Swapping side chains on a nanobody against HigB

A tyrosine on a short helix near the N-terminus of the endoribonuclease HigB lay at the centre of this binding site, offering both an aromatic ring and a hydroxyl. The binder was a nanobody, numbered here sequentially along its chain. Every structure and binding outcome below was computed, with nothing measured in a laboratory.

Target sequence: MIKSFRHKGLKRFYSSGSTAGIQVDHAKKLRMQLAALDTAISVEDMDIPGFRLHPLKGKDKGRWSIWVNGNWRMTFEFRDGNAYILDYEDYH

Starting nanobody: QVQLVESGGGLVQVGGSLRLSCVVSGSVDVIVNGGWYRQAPGKRREMVADIRGFNIKNYAGSVKGRFTISRDNAKKTSYLQMNNVKPEDTGVYYCRLDAEGDYWGQGTQVTVSS

Computed backbone of the complex, before any changes:
Amino acid sequence: MIKSFRHKGLKRFYSSGSTAGIQVDHAKKLRMQLAALDTAISVEDMDIPGFRLHPLKGKDKGRWSIWVNGNWRMTFEFRDGNAYILDYEDYH
Amino acid sequence: QVQLVESGGGLVQVGGSLRLSCVVSGSVDVIVNGGWYRQAPGKRREMVADIRGFNIKNYAGSVKGRFTISRDNAKKTSYLQMNNVKPEDTGVYYCRLDAEGDYWGQGTQVTVSS
């Protein structure tokens, strides 16, 4: 289950479907990724073709990353069947 | 601090309608995941309706087609529209917010009379 967001535009997209705070051409992929996170029991359930699931390091240790498009990633913490502090970031 | 305050409960005739409201205050800026639960005397608290992201709604079989859950994030408010109420709908109705914590209101009494 998704519990919290860091990114306001992503939170708005999840709650209302508004694309005002995200890139419109990412909407379809983000919707699929958010739906998968909402139903995931473990982080390994996010190991889906095209998502490129991997753990982050350094300052972001304890967080995971999935690929949205181009340099864009969705990042999150995952514990006890729940996803926390979802972010939507341009990785350059 | 997060607070949930239910309102709109009361006495309603069988077959009638009632709208419950749950206003969320404190450190929450939007209602994302939440629902309505009810408890009749001597029974366990049960889920009535639930709303998730992308407006995905789930209902208990006993209320499906009669009750509608909705939310207004501008007002930080969740609603339960109760139509065609039955005696078995009598109980205390609680709103729930499922966020970083699990938050409950204190409940509002709904009594269905013939």

In the starting model, that tyrosine, target Y14, met binder V32 and N33 from CDR1 and G53 and F54 from CDR2. Nearby, target K11 touched binder V30 and V32 and formed a salt bridge with D29. From CDR3, binder D98 and E100 reached target K3 and S4 in the N-terminal loop. Each mutant was compared with the baseline, the best design up to that point.

The first mutant, V30D in CDR1, was predicted to bind better. The valine had rested against target K11, which the aspartate only grazed. Binder D29 lost its salt bridge to that lysine, while N33 settled against target Y14 and R52 gained a salt bridge with target D38. An acid plausibly suited the basic surroundings, although the new contacts arose elsewhere. This mutant became the baseline.

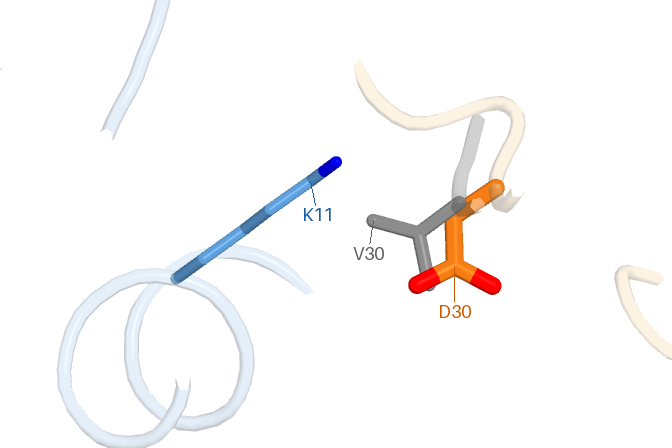
V30D beside target K11, with the old side chain in gray, the new one in orange and the target in blue. Each close-up shows one of several predicted models, with close polar atoms joined by dashes; some don't hold up in repeat predictions, and the text doesn't count them.

Combining V32I and N33S in CDR1 with E100N in CDR3 gave far better predicted binding. The pose shifted, and where valine had touched target Y14 and S15, isoleucine nestled among I2, S4, F5, K11 and Y14. Its extra carbon may have helped fill this partly hydrophobic hollow. Binder S33 gave up the asparagine's hydrogen bonds to target I2 and Y14. N100 stayed against target S4 and bonded to the backbone of F5, replacing the glutamate's backbone bond with K3. Binder D30 also drew up against target K11 and R12, while framework R71 let go of target S15. No swap could be credited alone, and all three were kept.

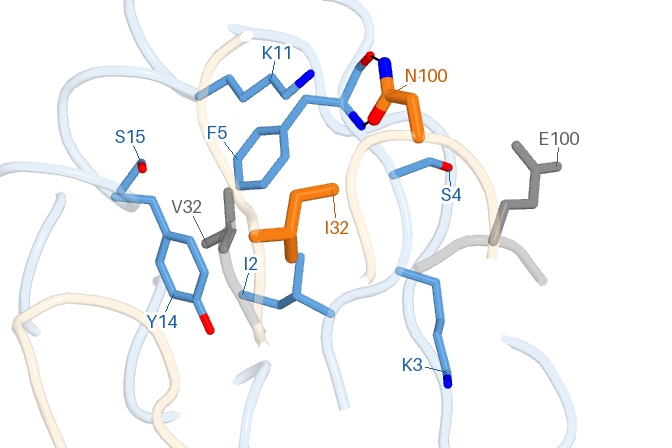
V32I and E100N among target I2, K3, S4, F5, K11, Y14 and S15.

With G101L in CDR3, the nanobody was predicted to bind far worse. The glycine had made no lasting contact with HigB, yet the mutant could not be placed reliably on the target. A bulky hydrophobic side chain may have disturbed the loop next to binder N100, but the contacts did not show a cause. Glycine stayed.

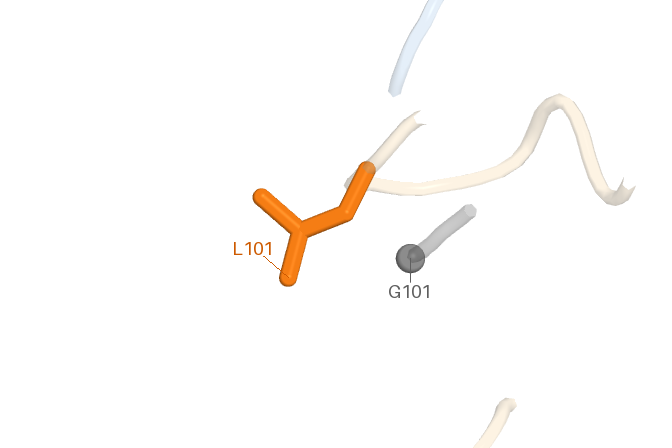
G101L, with no target residue near enough to draw.

R52N and F54M in CDR2, together with N100S in CDR3, made predicted binding far worse. Binder R52 had touched target M1 and bonded to the backbone of D38, while the F54 ring had lain among target F13, Y14, R31 and L34. Asparagine has less reach than arginine, methionine lacks a flat ring, and serine might have fallen short of target F5. Any of these could explain why no dependable pose emerged. The baseline stood.

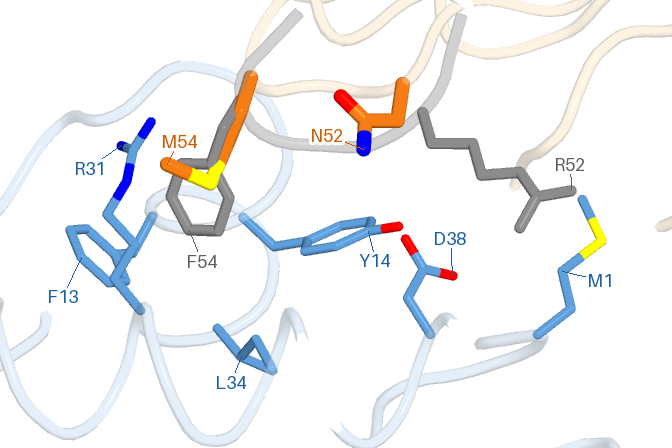
F54M and R52N laid onto the earlier pose, near target M1, F13, Y14, R31, L34 and D38.

The mutant carrying D30S and I32L in CDR1 and G53P in CDR2 was predicted to bind far worse, and its position on HigB was uncertain. Serine could not keep the salt bridge that binder D30 now made with target R12. Leucine branches differently from isoleucine and may have fitted the hollow poorly. Proline restricts the backbone, just where binder G53 had bonded to target Y14. None was retained.

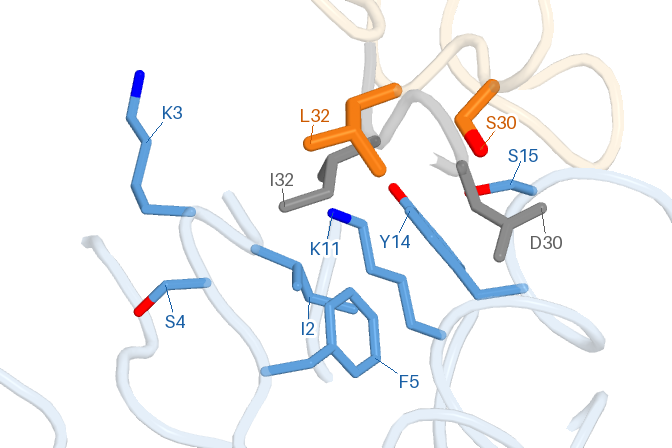
I32L and D30S near target I2, S4, F5, K11, Y14 and S15.

K57I alone, in CDR2, was predicted to bind far worse. Neither side chain held a contact with HigB. However, binder D30 lost its backbone hydrogen bond to target K11 and its touch on S15, and binder R52 lost its bond to target D38. The effect appeared indirect, and lysine remained.

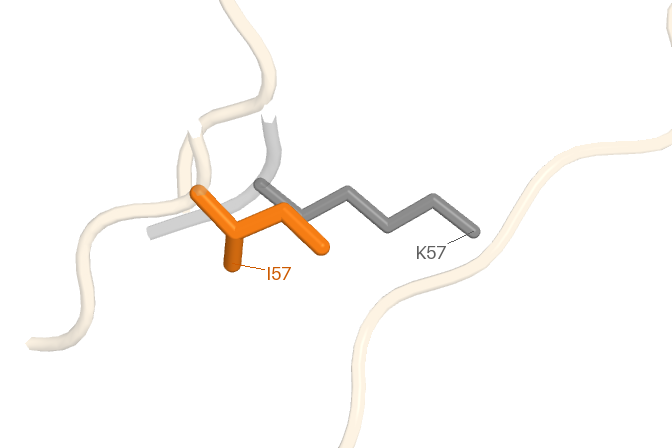
K57I, with no target residue within drawing range.

Predicted binding was better after N55D in CDR2 was combined with A99N and D102E in CDR3. Alanine had only brushed target K11, whereas asparagine hydrogen-bonded to it, an amide oxygen being a natural partner for lysine. Binder positions 55 and 102 stayed clear of the target, and D30 lost its backbone bond to target K11 and its contact with S15. The new bond was a plausible source of the gain, though it was not tested separately. All three swaps entered the baseline.

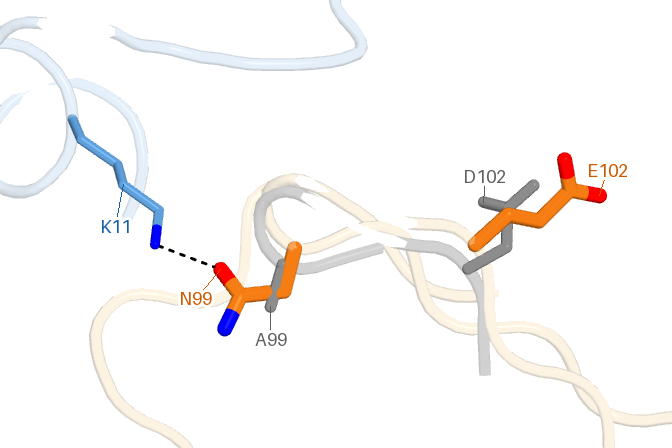
A99N and D102E, shown with target K11.

K57I, made again on this baseline, was predicted to bind about the same. The position still lay away from HigB, and this time no contacts changed elsewhere. Two of the contacts it had cost earlier were already gone, which may explain the difference. A swap's effect can depend on its background. This one was not adopted.

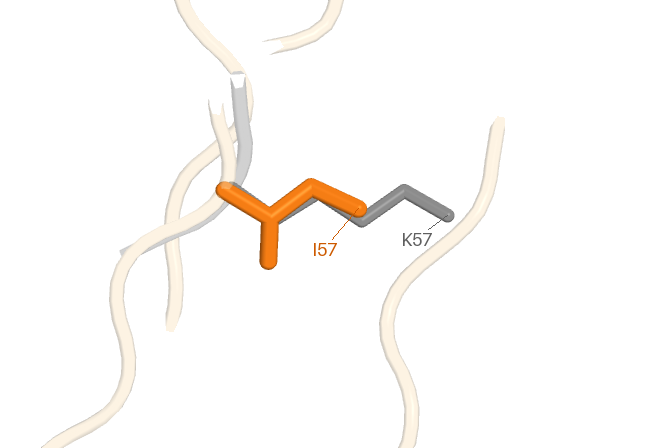
K57I on the updated baseline, with no target residue close enough to show.

G53R in CDR2 with R96E and D98N in CDR3 was predicted to bind worse. The new arginine leaned on target Y14 and S15 and bonded to the S15 backbone, but the glycine's bond to Y14 disappeared. R96E removed a positive charge from beside target K3, while D98N traded a salt bridge with K3 for a hydrogen bond to its backbone. Binder N100 gained contact with target K11, but binder I31, I32 and F54 lost touch with target S15, S4 and F13, respectively. The losses apparently outweighed the gains, and the baseline held.

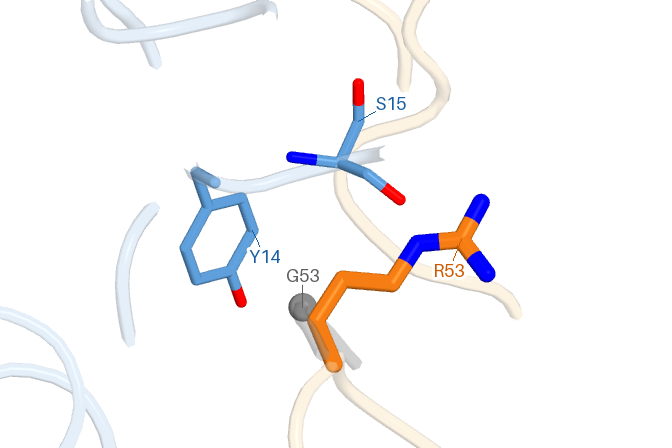
G53R beside target Y14 and S15.

A mutant with D29A and I32D in CDR1 and F54L in CDR2 was predicted to bind far worse. Alanine gave up a faint contact with target K11. The aspartate at binder position 32 formed a salt bridge with K11 but no longer reached target I2 or S4. Leucine at 54 kept the backbone bond with target Y14 and picked up A35, yet missed F13. Binder I31 also lost its bond to target S15. A new charge pair seemed insufficient to offset the poorer hydrophobic fit, and the mutant was dropped.

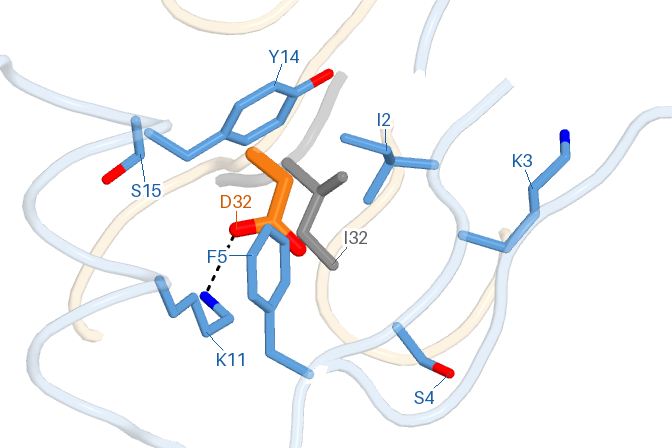
I32D among target I2, S4, F5, K11, Y14 and S15.

Far worse binding was predicted for D30L and S33E in CDR1 plus N99E in CDR3. Leucine could not replace binder D30's salt bridge with target R12. The glutamates replaced a serine that just reached target M1 and the asparagine bonded to target K11. Although an acid might seem suited to that lysine, the complex had no trustworthy arrangement from which to judge it. The swaps were discarded.

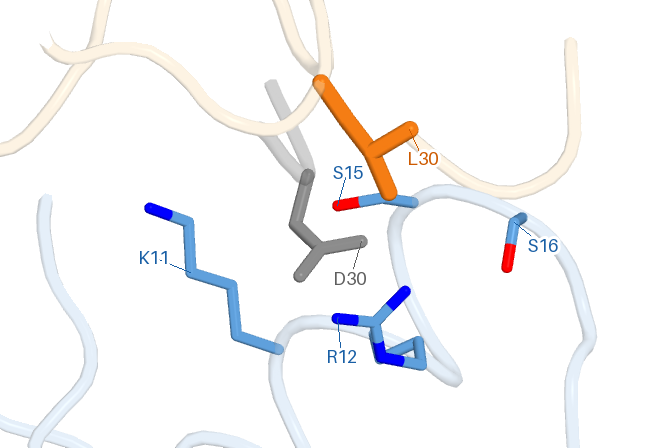
D30L near target K11, R12, S15 and S16.

S33Q in CDR1, G53D in CDR2 and D98Y in CDR3 together were predicted to bind far worse, leaving the pose unresolved. Tyrosine removed the charge that had paired with target K3. Aspartate added a charged side chain where glycine had bonded to target Y14, and glutamine added bulk near target M1. Their separate effects were unknown, and the baseline was unchanged.

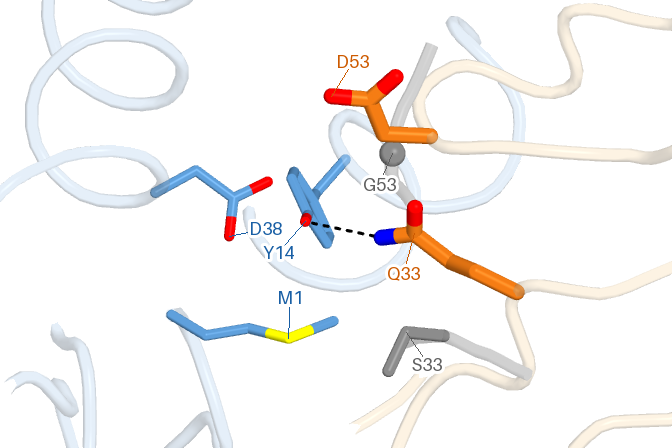
G53D and S33Q near target M1, Y14 and D38.

Pairing G34I in CDR1 with I56V in CDR2 was predicted to bind better. Neither position engaged HigB before or after, and the only new contact was a hydrogen bond from the backbone of binder D29 to target K11. The swaps may have helped support the loops, though the contacts explained little. Both were carried forward.

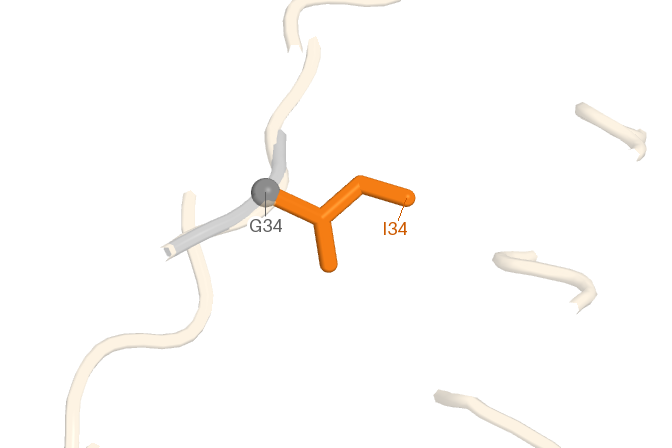
G34I, with no target residue near enough to appear.

For I32F in CDR1, F54V in CDR2 and N99T in CDR3, predicted binding was far worse, with no reliable placement. Phenylalanine may have been too broad for the hollow between target I2 and Y14, and valine too small for the patch around target F13 and L34. Threonine might also have been too short to reach target K11. The baseline stayed.

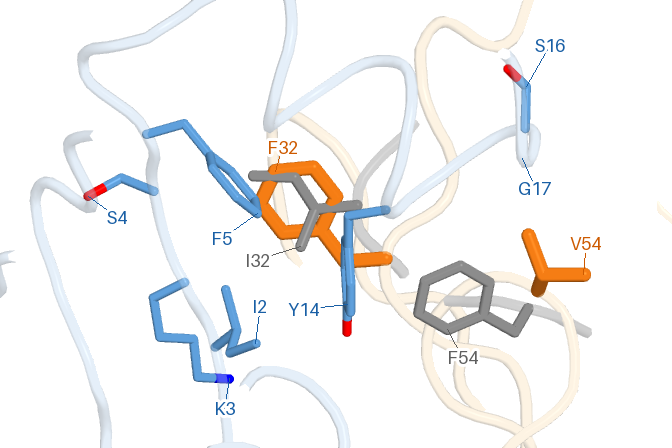
I32F and F54V near target I2, S4, F5, Y14 and G17.

I32R in CDR1 with R96L and N100L in CDR3 was predicted to bind far worse, and no convincing complex emerged. Arginine put a positive charge where isoleucine had lain against target K11 and F5. Leucine at binder position 100 had no polar group to bond with the F5 backbone. Any relief from removing binder R96's charge near target K3 was evidently not enough, and none was kept.

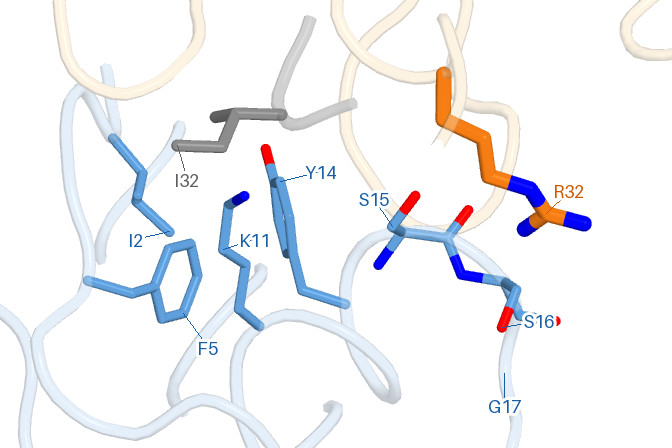
I32R laid onto the earlier pose, near target I2, F5, K11, Y14 and S15.

The combination of I32F in CDR1, F54M in CDR2 and D98T in CDR3 was predicted to bind far worse. The new ring touched target F5, K11 and Y14 but missed I2 and S4. Methionine, like leucine before it, reached target A35 and lost F13. Threonine touched target K3 without a salt bridge. Binder R71 regained its bond to target S15, but D29 and N99 lost theirs to target K11, and D30 its salt bridge with target R12. The fit seemed to have loosened widely, and the mutant was set aside.

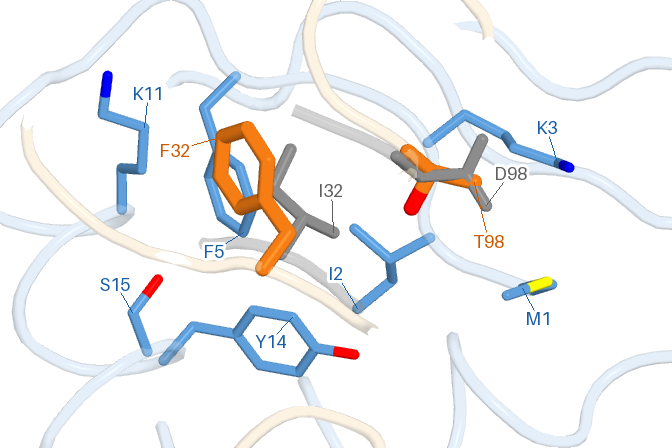
I32F and D98T near target I2, K3, F5, K11, Y14 and S15.

V56I in CDR2 with G101D in CDR3 left predicted binding essentially unchanged. Binder position 56 remained away from HigB, and aspartate lost the glycine's glancing contact with target K3. Position 101 could therefore accept a side chain in this setting, suggesting that the earlier trouble reflected leucine's size or hydrophobicity, or the different background. The baseline was retained.

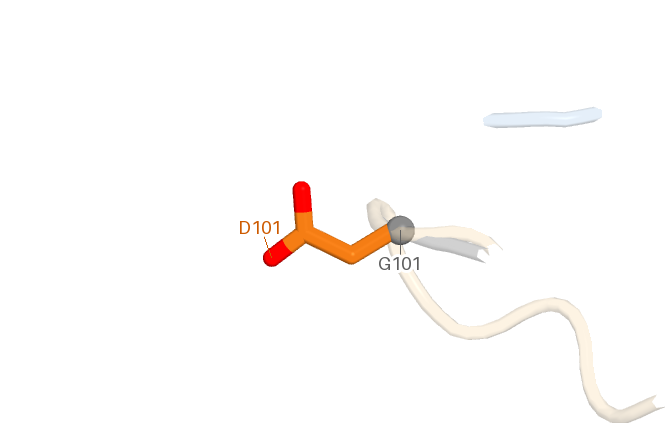
G101D, with no target residue close enough to draw.

The best design overall carried V30D, V32I, N33S, G34I, N55D, I56V, A99N, E100N and D102E. It was predicted to bind far better than the starting nanobody, with a confidently modelled interface.

Final nanobody: QVQLVESGGGLVQVGGSLRLSCVVSGSVDDIISIGWYRQAPGKRREMVADIRGFDVKNYAGSVKGRFTISRDNAKKTSYLQMNNVKPEDTGVYYCRLDNNGEYWGQGTQVTVSS

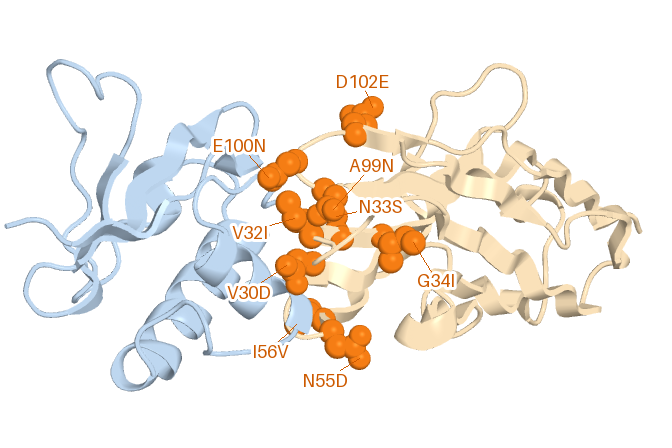
The whole final complex, with HigB in pale blue, the nanobody in pale orange and the changed side chains as orange spheres.

The predictions favored hydrophobic side chains on either side of target Y14: isoleucine at binder position 32, reaching toward target I2 and F5, and phenylalanine at 54, against target F13, R31 and L34. Around these, they favored aspartates at binder positions 30 and 98 for target R12 and K3, and asparagines at 99 and 100 for target K11 and the F5 backbone. Binder G53 supplied a backbone bond to target Y14, and R52 reached target M1 and D38.

The predictions argued against charged or aromatic side chains at binder position 32, and against replacing G53, F54 or the acids at 30 and 98, although those swaps always came in groups. Leucine at 101 was disfavored on its own. Overall, the modelled site preferred a snug hydrophobic centre, bordered by acids and amides matched to HigB's basic residues and exposed backbone.